The starting design was a nanobody that lay across a helix and a neighboring strand of its target, a putative pre-16S rRNA nuclease from Pseudomonadota. The poses and binding outcomes described here all came from structure prediction, and none was measured.

Target sequence: MLLAFDFGYQRIGVATGNLLTGTATPLGAMESAGEPPWNLLDRSIEEWRPGRLLVGIPGGAGAADVATGARDFAAALKRRYGLPVVTTDEQLTSRAAESRLREARASGQMTRRVNKGDIDSHAACIIAEQWMGGPA

Starting nanobody: QVQLQESGGGLVQAGGSLRLSCAASGSIRSPYFLDWDRQAPGKQRELVATIFRSGRTKYADSVKGRFTISRDNAKNTVYLQMNSLKPEDTAVYYCNAHILIESGVFKQYWGQGTQVTVSS

Predicted structure:
């Protein structure tokens, strides 16, 4: 099992990944207020007991500051938990997450309004799926 | 807009029982996990019990076998059943939770506390 993170300075999207099935499940988003939300992160590590952590590194124009923050977050995770931490380049995961949620609402799989926390956690799902070798 | 409200505290004789409740109100999807903490006069706050989203539970050694944490998801309420109470269990008991609110974000909330007094 792994935990995957879609890092942002205001919110961090979180998902679980099952390495045996290659499937990811959204957990929600954590608020970030000047530092990583260690209280929430500690509880998530304790609940899910992951063997590996995964942090998406955003690419593209204008992403350099957030990419630096994501790498710093990955290093902080390694220092605090001593678990293997993988960083992976992401491409447009927030747009892909929003598109998947819009399709889920149109099909009736999801009836509630799509919020930013939903997009963040589904972006973390896409990060996990791409790393595990999920759909191309 | 989310609020936690404790209830069920009071005065009880040693060996007695109390059931604390922590009810969550407001626009929430479900509690992610919830802790019961306690603070006795002149002491540091300590973790008493945890219930995780999965239903898995954890207890402080001092209360194992005497206290049971449980959850009713339909009522957004977590309970702490306290049996075989001892004078050293006297404290203000607080619930705190990390709750997934309607925006899809987890936030931490604390109740105001409820007094438990165990007389000899």
């Amino acid at each position: 099992m792994l935990l995957a993170f879609d890092f942002g300075y205001q919110r961090i999207g979180v998902a679980t990944g099952n390495l045996l099935t290659g499937t990811a499940t959204p957990l929600g988003a954590m608020e970030s207020a000047g530092e990583p939300p260690w209280n929430l992160l500690d509880r998530s590590i304790e609940e899910w007991r992951p063997g590996r952590l995964l942090v998406g590194i955003p690419g593209g124009a204008g992403a350099a500051d957030v990419a630096t923050g994501a790498r710093d977050f990955a290093a902080a995770l390694k220092r605090r938990y001593g678990l293997p931490v993988v960083t992976t380049d992401e491409q447009l995961t927030s747009r892909a997450a929003e598109s998947r949620l819009r399709e889920a609402r149109a099909s009736g799989q999801m009836t509630r309004r799509v919020n930013k926390g939903d997009i963040d956690s589904h972006a973390a799902c896409i990060i996990a799926e791409q790393w595990m070798g999920g759909p191309a | 807009q989310v609020q936690l409200q404790e209830s069920g505290g009071g005065l009880v004789q040693a060996g007695g029982s109390l059931r604390l409740s922590c009810a969550a109100s407001g626009s929430i999807r479900s509690p992610y996990f919830l802790d019961w903490d306690r603070q006795a006069p002149g002491k540091q706050r300590e973790l008493v019990a945890t219930i995780f989203r999965s239903g898995r539970t954890k207890y402080a050694d001092s209360v194992k076998g005497r206290f049971t944490i449980s959850r009713d998801n339909a009522k957004n309420t977590v309970y702490l059943q306290m049996n075989s109470l001892k004078p050293e269990d006297t404290a203000v008991y607080y619930c705190n939770a990390h709750i997934l609110i309607e925006s899809g974000v987890f936030k931490q909330y604390w109740g105001q506390g409820t007094q438990v007094t165990v007389s000899s």

Numbering runs sequentially along each chain, without an antibody scheme. CDR1 and CDR2 faced the target helix bearing R43, E46 and E47. CDR3 paired backbone to backbone with the target strand at A29 and reached toward N115 and G117. Each round edited the incumbent, the best design so far.

Round 1 made R29W+S54K+F106V. The binder's R29 formed a salt bridge with target D118 and lay against R112, S54 bonded through its backbone to target E47, and F106 packed on target L27, G28 and L40. The variant was predicted to bind worse. W29 made no steady contact, and V106 kept L40 and its backbone bond to target A29 but lost L27 and G28. Those losses probably outweighed the gains, which included K54 packing on target W48.

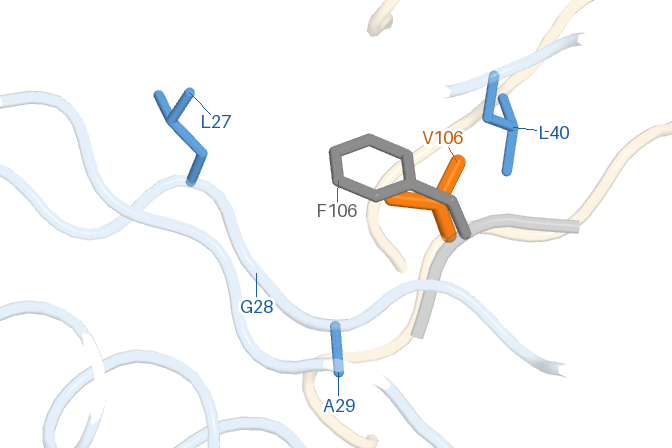
F106V beside target L27, G28, A29 and L40, with the old side chain in gray, the new one in orange and target residues in blue. Dashes in these pictures mark polar contacts in a single prediction; the text follows the consensus of the predictions, so the two can differ.

Round 2 tried T50W in CDR2, where threonine only grazed target R43. Predicted affinity decreased. Tryptophan did pack on R43, so the contacts did not explain the loss, though the large ring may have crowded its neighbors.

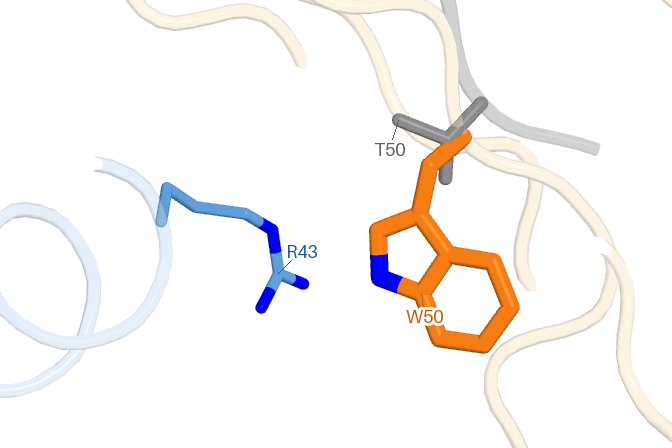
T50W next to target R43.

Round 3 combined F33I+L100F+E102R. F33 rested on target R43, L100 brushed target L27 and G28, and the backbone of E102 bonded to target N115. This was expected to be a far weaker binder, and it could not be placed reliably. Losing the ring against R43 or adding positive charge near target R112 could each have hurt.

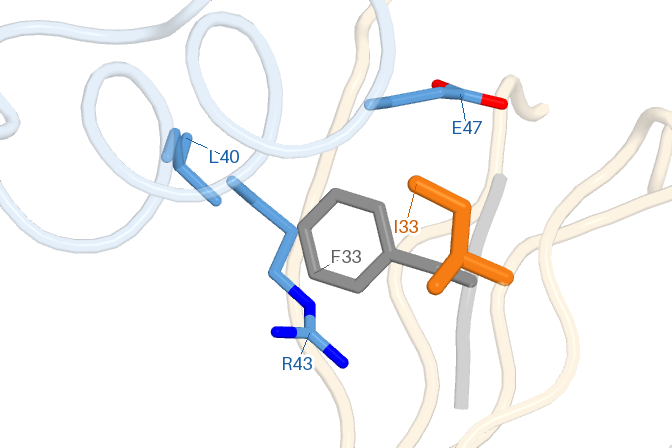
F33I with target L40, R43 and E47.

Round 4 tested F52I, at a CDR2 ring lying on target E46 and E47. The result was inferior by the score. Isoleucine packed on the same glutamates, leaving no obvious cause. Its branching close to the backbone may have suited the site poorly.

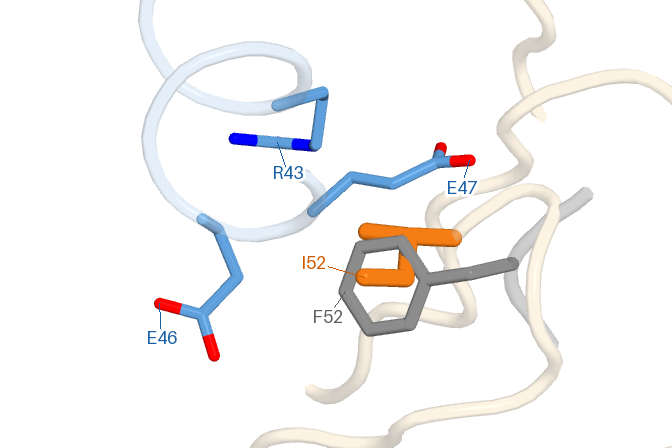
F52I near target R43, E46 and E47.

Round 5 brought F33N+K58R+S103K+V105G. Besides F33 on target R43, this involved K58, salt-bridged to target E46, S103, backbone-bonded to target G117, and V105, packed on target A29 and E31. The set was predicted to destabilize the complex greatly, and no dependable pose emerged. Asparagine and glycine both removed nonpolar surface, and glycine may also have loosened the CDR3 strand.

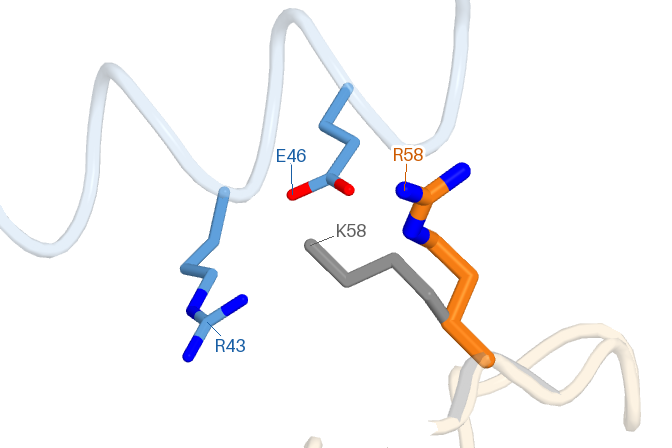
K58R by target R43 and E46, with the variant laid onto the incumbent's pose.

Round 6 made R53Q+R56I+F106W. The backbone of R53 bonded to target E47, R56 bonded to the backbone of target E46 while close to the like-charged R49, and F106 covered target L27, G28 and L40. Predicted affinity was essentially unchanged, and the incumbent stayed. Q53 kept the backbone bond, whereas I56 only skimmed E47. W106 held on to L40 and the A29 pairing and bonded to the backbone of target L27, while S54 gained a bond to E47. Gains and losses may have cancelled.

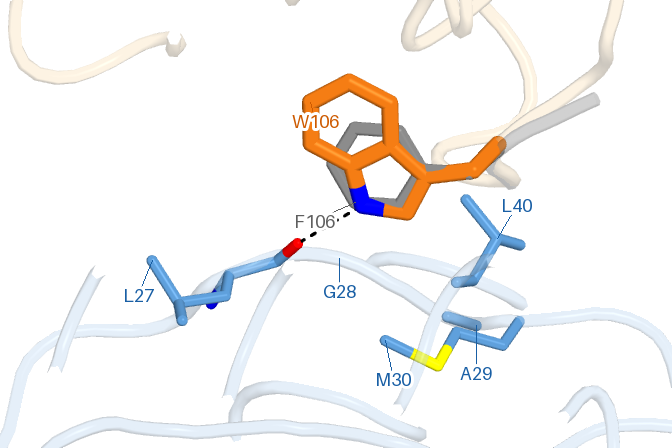
F106W among target L27, G28, A29, M30 and L40.

Round 7 tried K58R+L100E+S103I, changing the lysine paired with target E46, the leucine lightly touching target L27 and G28, and the serine bonded to target G117. The variant was predicted to bind much worse, and its placement was uncertain. A carboxylate beside the nonpolar L27 could have been costly, but so could either of the other edits.

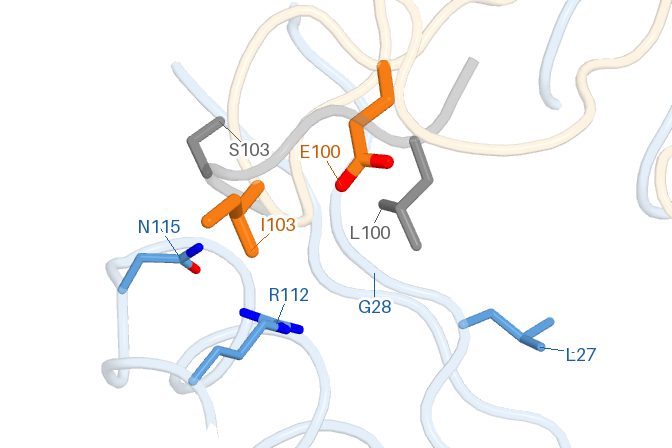
S103I and L100E with target L27, G28, R112 and N115.

Round 8 combined Y32M+F33R+T50F. Y32 hydrogen-bonded to target W48, F33 lay on target R43, and T50 just reached that arginine. Predicted affinity fell sharply, with no trustworthy pose to inspect. R33 would have put positive charge beside R43, a plausible cause, although Y32M also removed a hydroxyl and T50F added bulk.

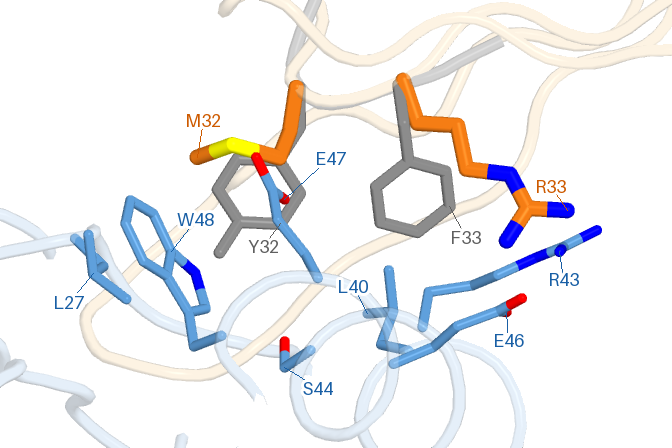
F33R and Y32M near target L27, L40, R43, E47 and W48, with the variant laid onto the incumbent's pose.

Round 9 tested F33Y, adding a hydroxyl to the ring on target R43. It was predicted to bind better and became the incumbent. Y33 packed on target L40, R43 and E47 and hydrogen-bonded to E47. The binder's R53, S54 and H98 also gained hydrogen bonds, while F106 lost its packing on target L27. Tyrosine probably suited this partly nonpolar, partly charged helix face by keeping the ring and adding a polar tip.

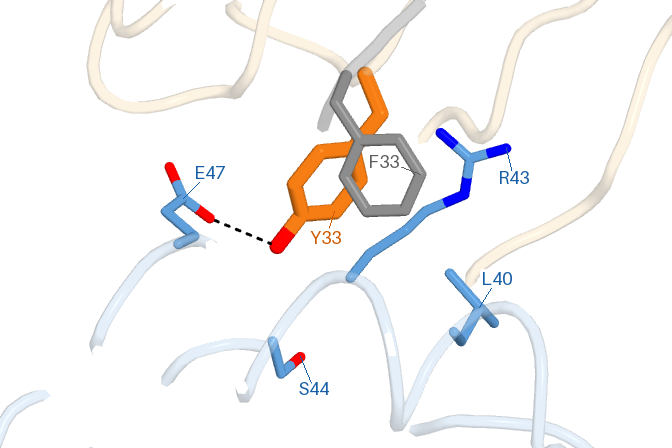
F33Y against target L40, R43, S44 and E47.

Round 10 made F52L+R53K+V105I. F52 now packed on target R43, E46 and E47, R53 bonded to target E47 and the backbone of L27, and V105 lay on target A29 and E31. The variant was superior by the score, and these edits were carried forward. L52 kept E46 and E47, K53 kept only the backbone bond to E47, and I105 packed on target R11 and E31. T50 settled against R43, while Y33 lost its bond to E47 and H98 left R43. The longer reach of I105 may have helped, but no edit was tested alone.

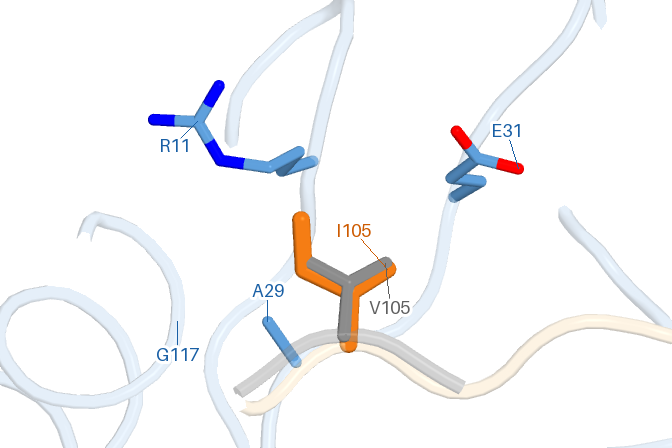
V105I with target R11, A29, E31 and G117.

Round 11 brought S54K+F106M+K107E. S54 bonded to target E47, F106 packed on target G28 and L40, and K107 formed a salt bridge with target E31. A much weaker binder was expected, and the model found no convincing pose. Turning an attraction to E31 into a repulsion was a likely contributor, perhaps compounded by losing the ring at 106.

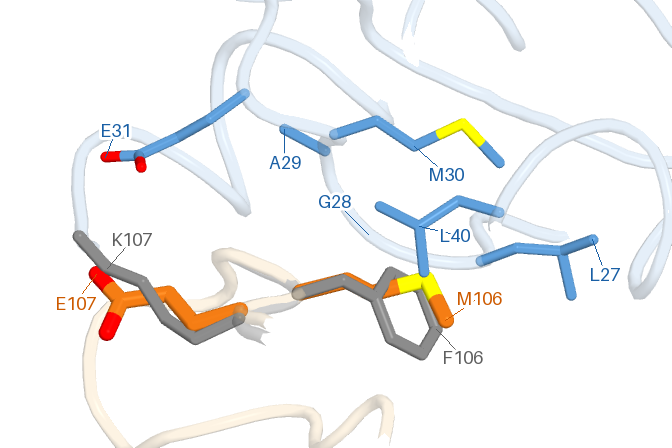
F106M and K107E along target L27 to E31 and L40.

Round 12 tried D35Q+K58Y+E102H. D35 and K58 formed salt bridges with target R43 and E46, respectively, and the backbone of E102 bonded to target N115. The combination was predicted to destabilize the complex severely, leaving the pose unresolved. Removing both charge pairs from the helix at once may have been too costly.

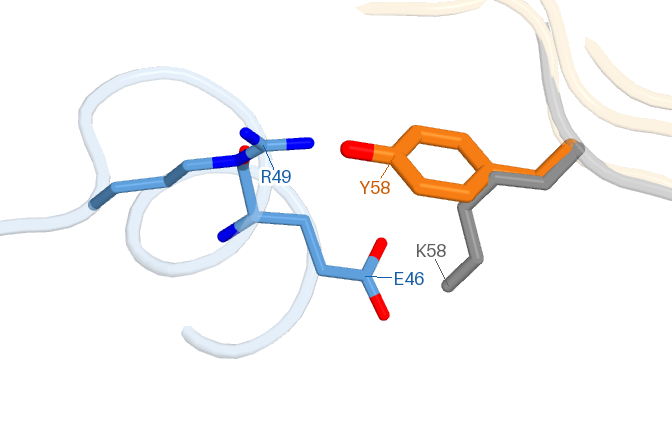
K58Y near target E46 and R49, with the variant laid onto the incumbent's pose.

Round 13 combined P31L+L34V+D35Q+H98Y. The binder's P31 and L34 had no steady target contact, D35 paired with target R43, and H98 packed on target N39 and L40. Predicted affinity increased, making this the incumbent. L31 and V34 also stayed off the target, Q35 hydrogen-bonded to R43, and Y98 packed where histidine had. Y33 gained packing and a hydrogen bond at target S44, while K58 lost its packing on E46 but kept the salt bridge. A better seating of Y33 may have contributed, though no single edit could be credited. Evidently D35Q was tolerable in this company, which cast suspicion on the other edits of round 12.

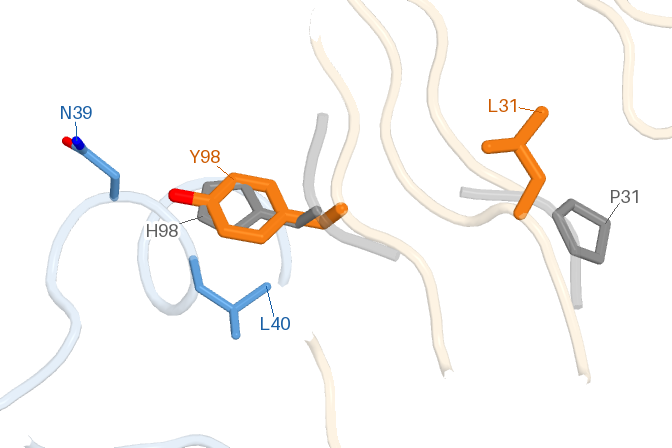
H98Y and P31L, shown with target N39 and L40.

Round 14 made R29K+Y32G+R56E. The binder's R29 paired with target D118 and packed on R112, Y32 grazed target L27, and R56 bonded to the backbone of target E46 and E47 while lying against R49. The variant was far inferior by the score. K29 kept the salt bridge but left R112, and G32 made no steady contact. E56 formed a salt bridge with R49 but lost the backbone bonds, which a carboxylate cannot donate. Y33 also lost packing on target S44, and F106 on L27. The new charge pair apparently could not offset these losses, and glycine may have loosened CDR1.

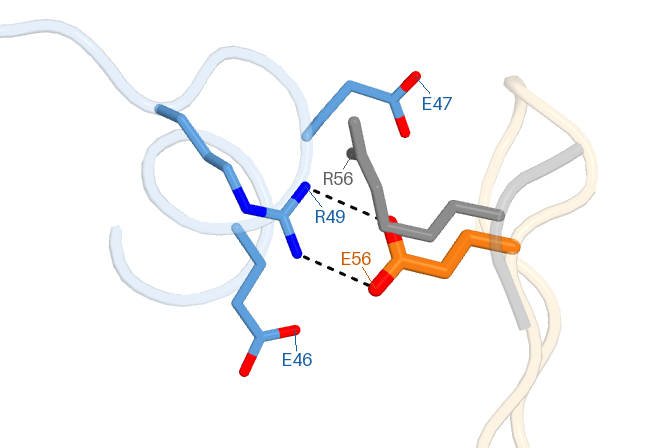
R56E beside target E46, E47 and R49.

Round 15 tried Y33H+Y98K+S103T+K107R. Y33 spanned target L40, R43, S44 and E47, Y98 packed on target N39 and L40, S103 bonded to target G117, and K107 paired with target E31. The variant was predicted to bind far worse and had no reliable pose. Shrinking one ring on the helix and replacing the other with a positive charge near R43 probably hurt, although the remaining edits could not be cleared.

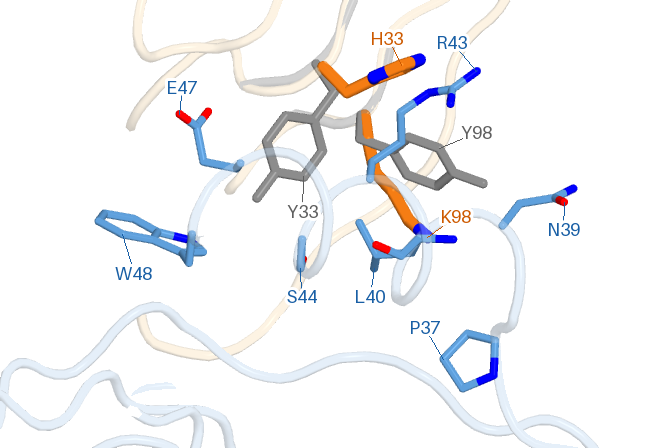
Y33H and Y98K near target N39, L40, R43, S44 and E47, with the variant laid onto the incumbent's pose.

The best design came from round 13 and carried P31L+F33Y+L34V+D35Q+F52L+R53K+H98Y+V105I. It was predicted to bind far better than the start, with a confidently modelled interface.

Final nanobody: QVQLQESGGGLVQAGGSLRLSCAASGSIRSLYYVQWDRQAPGKQRELVATILKSGRTKYADSVKGRFTISRDNAKNTVYLQMNSLKPEDTAVYYCNAYILIESGIFKQYWGQGTQVTVSS

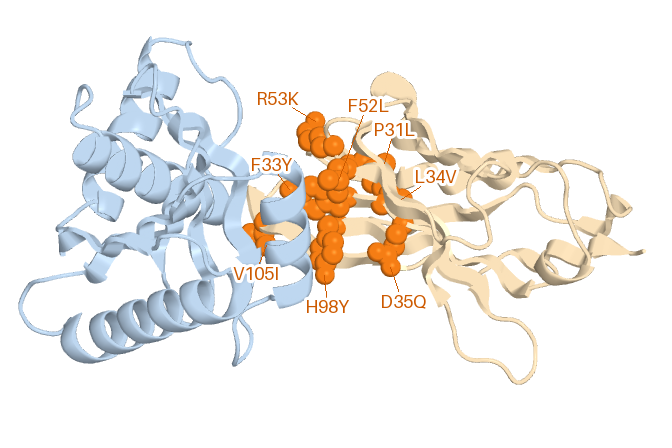
The whole final complex, with the target in pale blue, the binder in pale orange and the side chains that differ from the start as orange spheres.

On the target helix, the predictions favored tyrosine at binder position 33, the only edit shown to help by itself. Around it they accepted a ring at 98 over target N39 and L40, a hydrogen-bonding partner for target R43 at 35, and leucine or phenylalanine at 52 over target E46 and E47. Along the target strand, they favored CDR3 backbone pairing with A29, a branched nonpolar residue at 105 and an aromatic at 106. The best design also kept binder R29, K58 and K107 opposite target D118, E46 and E31, and binder R56 bonded to the helix backbone.

The predictions disfavored tryptophan at 50 and isoleucine at 52, each tested alone. With less certainty, since these edits came in groups, they argued against anything but phenylalanine or tyrosine at 33, new positive charge near target R43, charge reversal at 56 or 107, and changes to E102 or S103 at the CDR3 tip.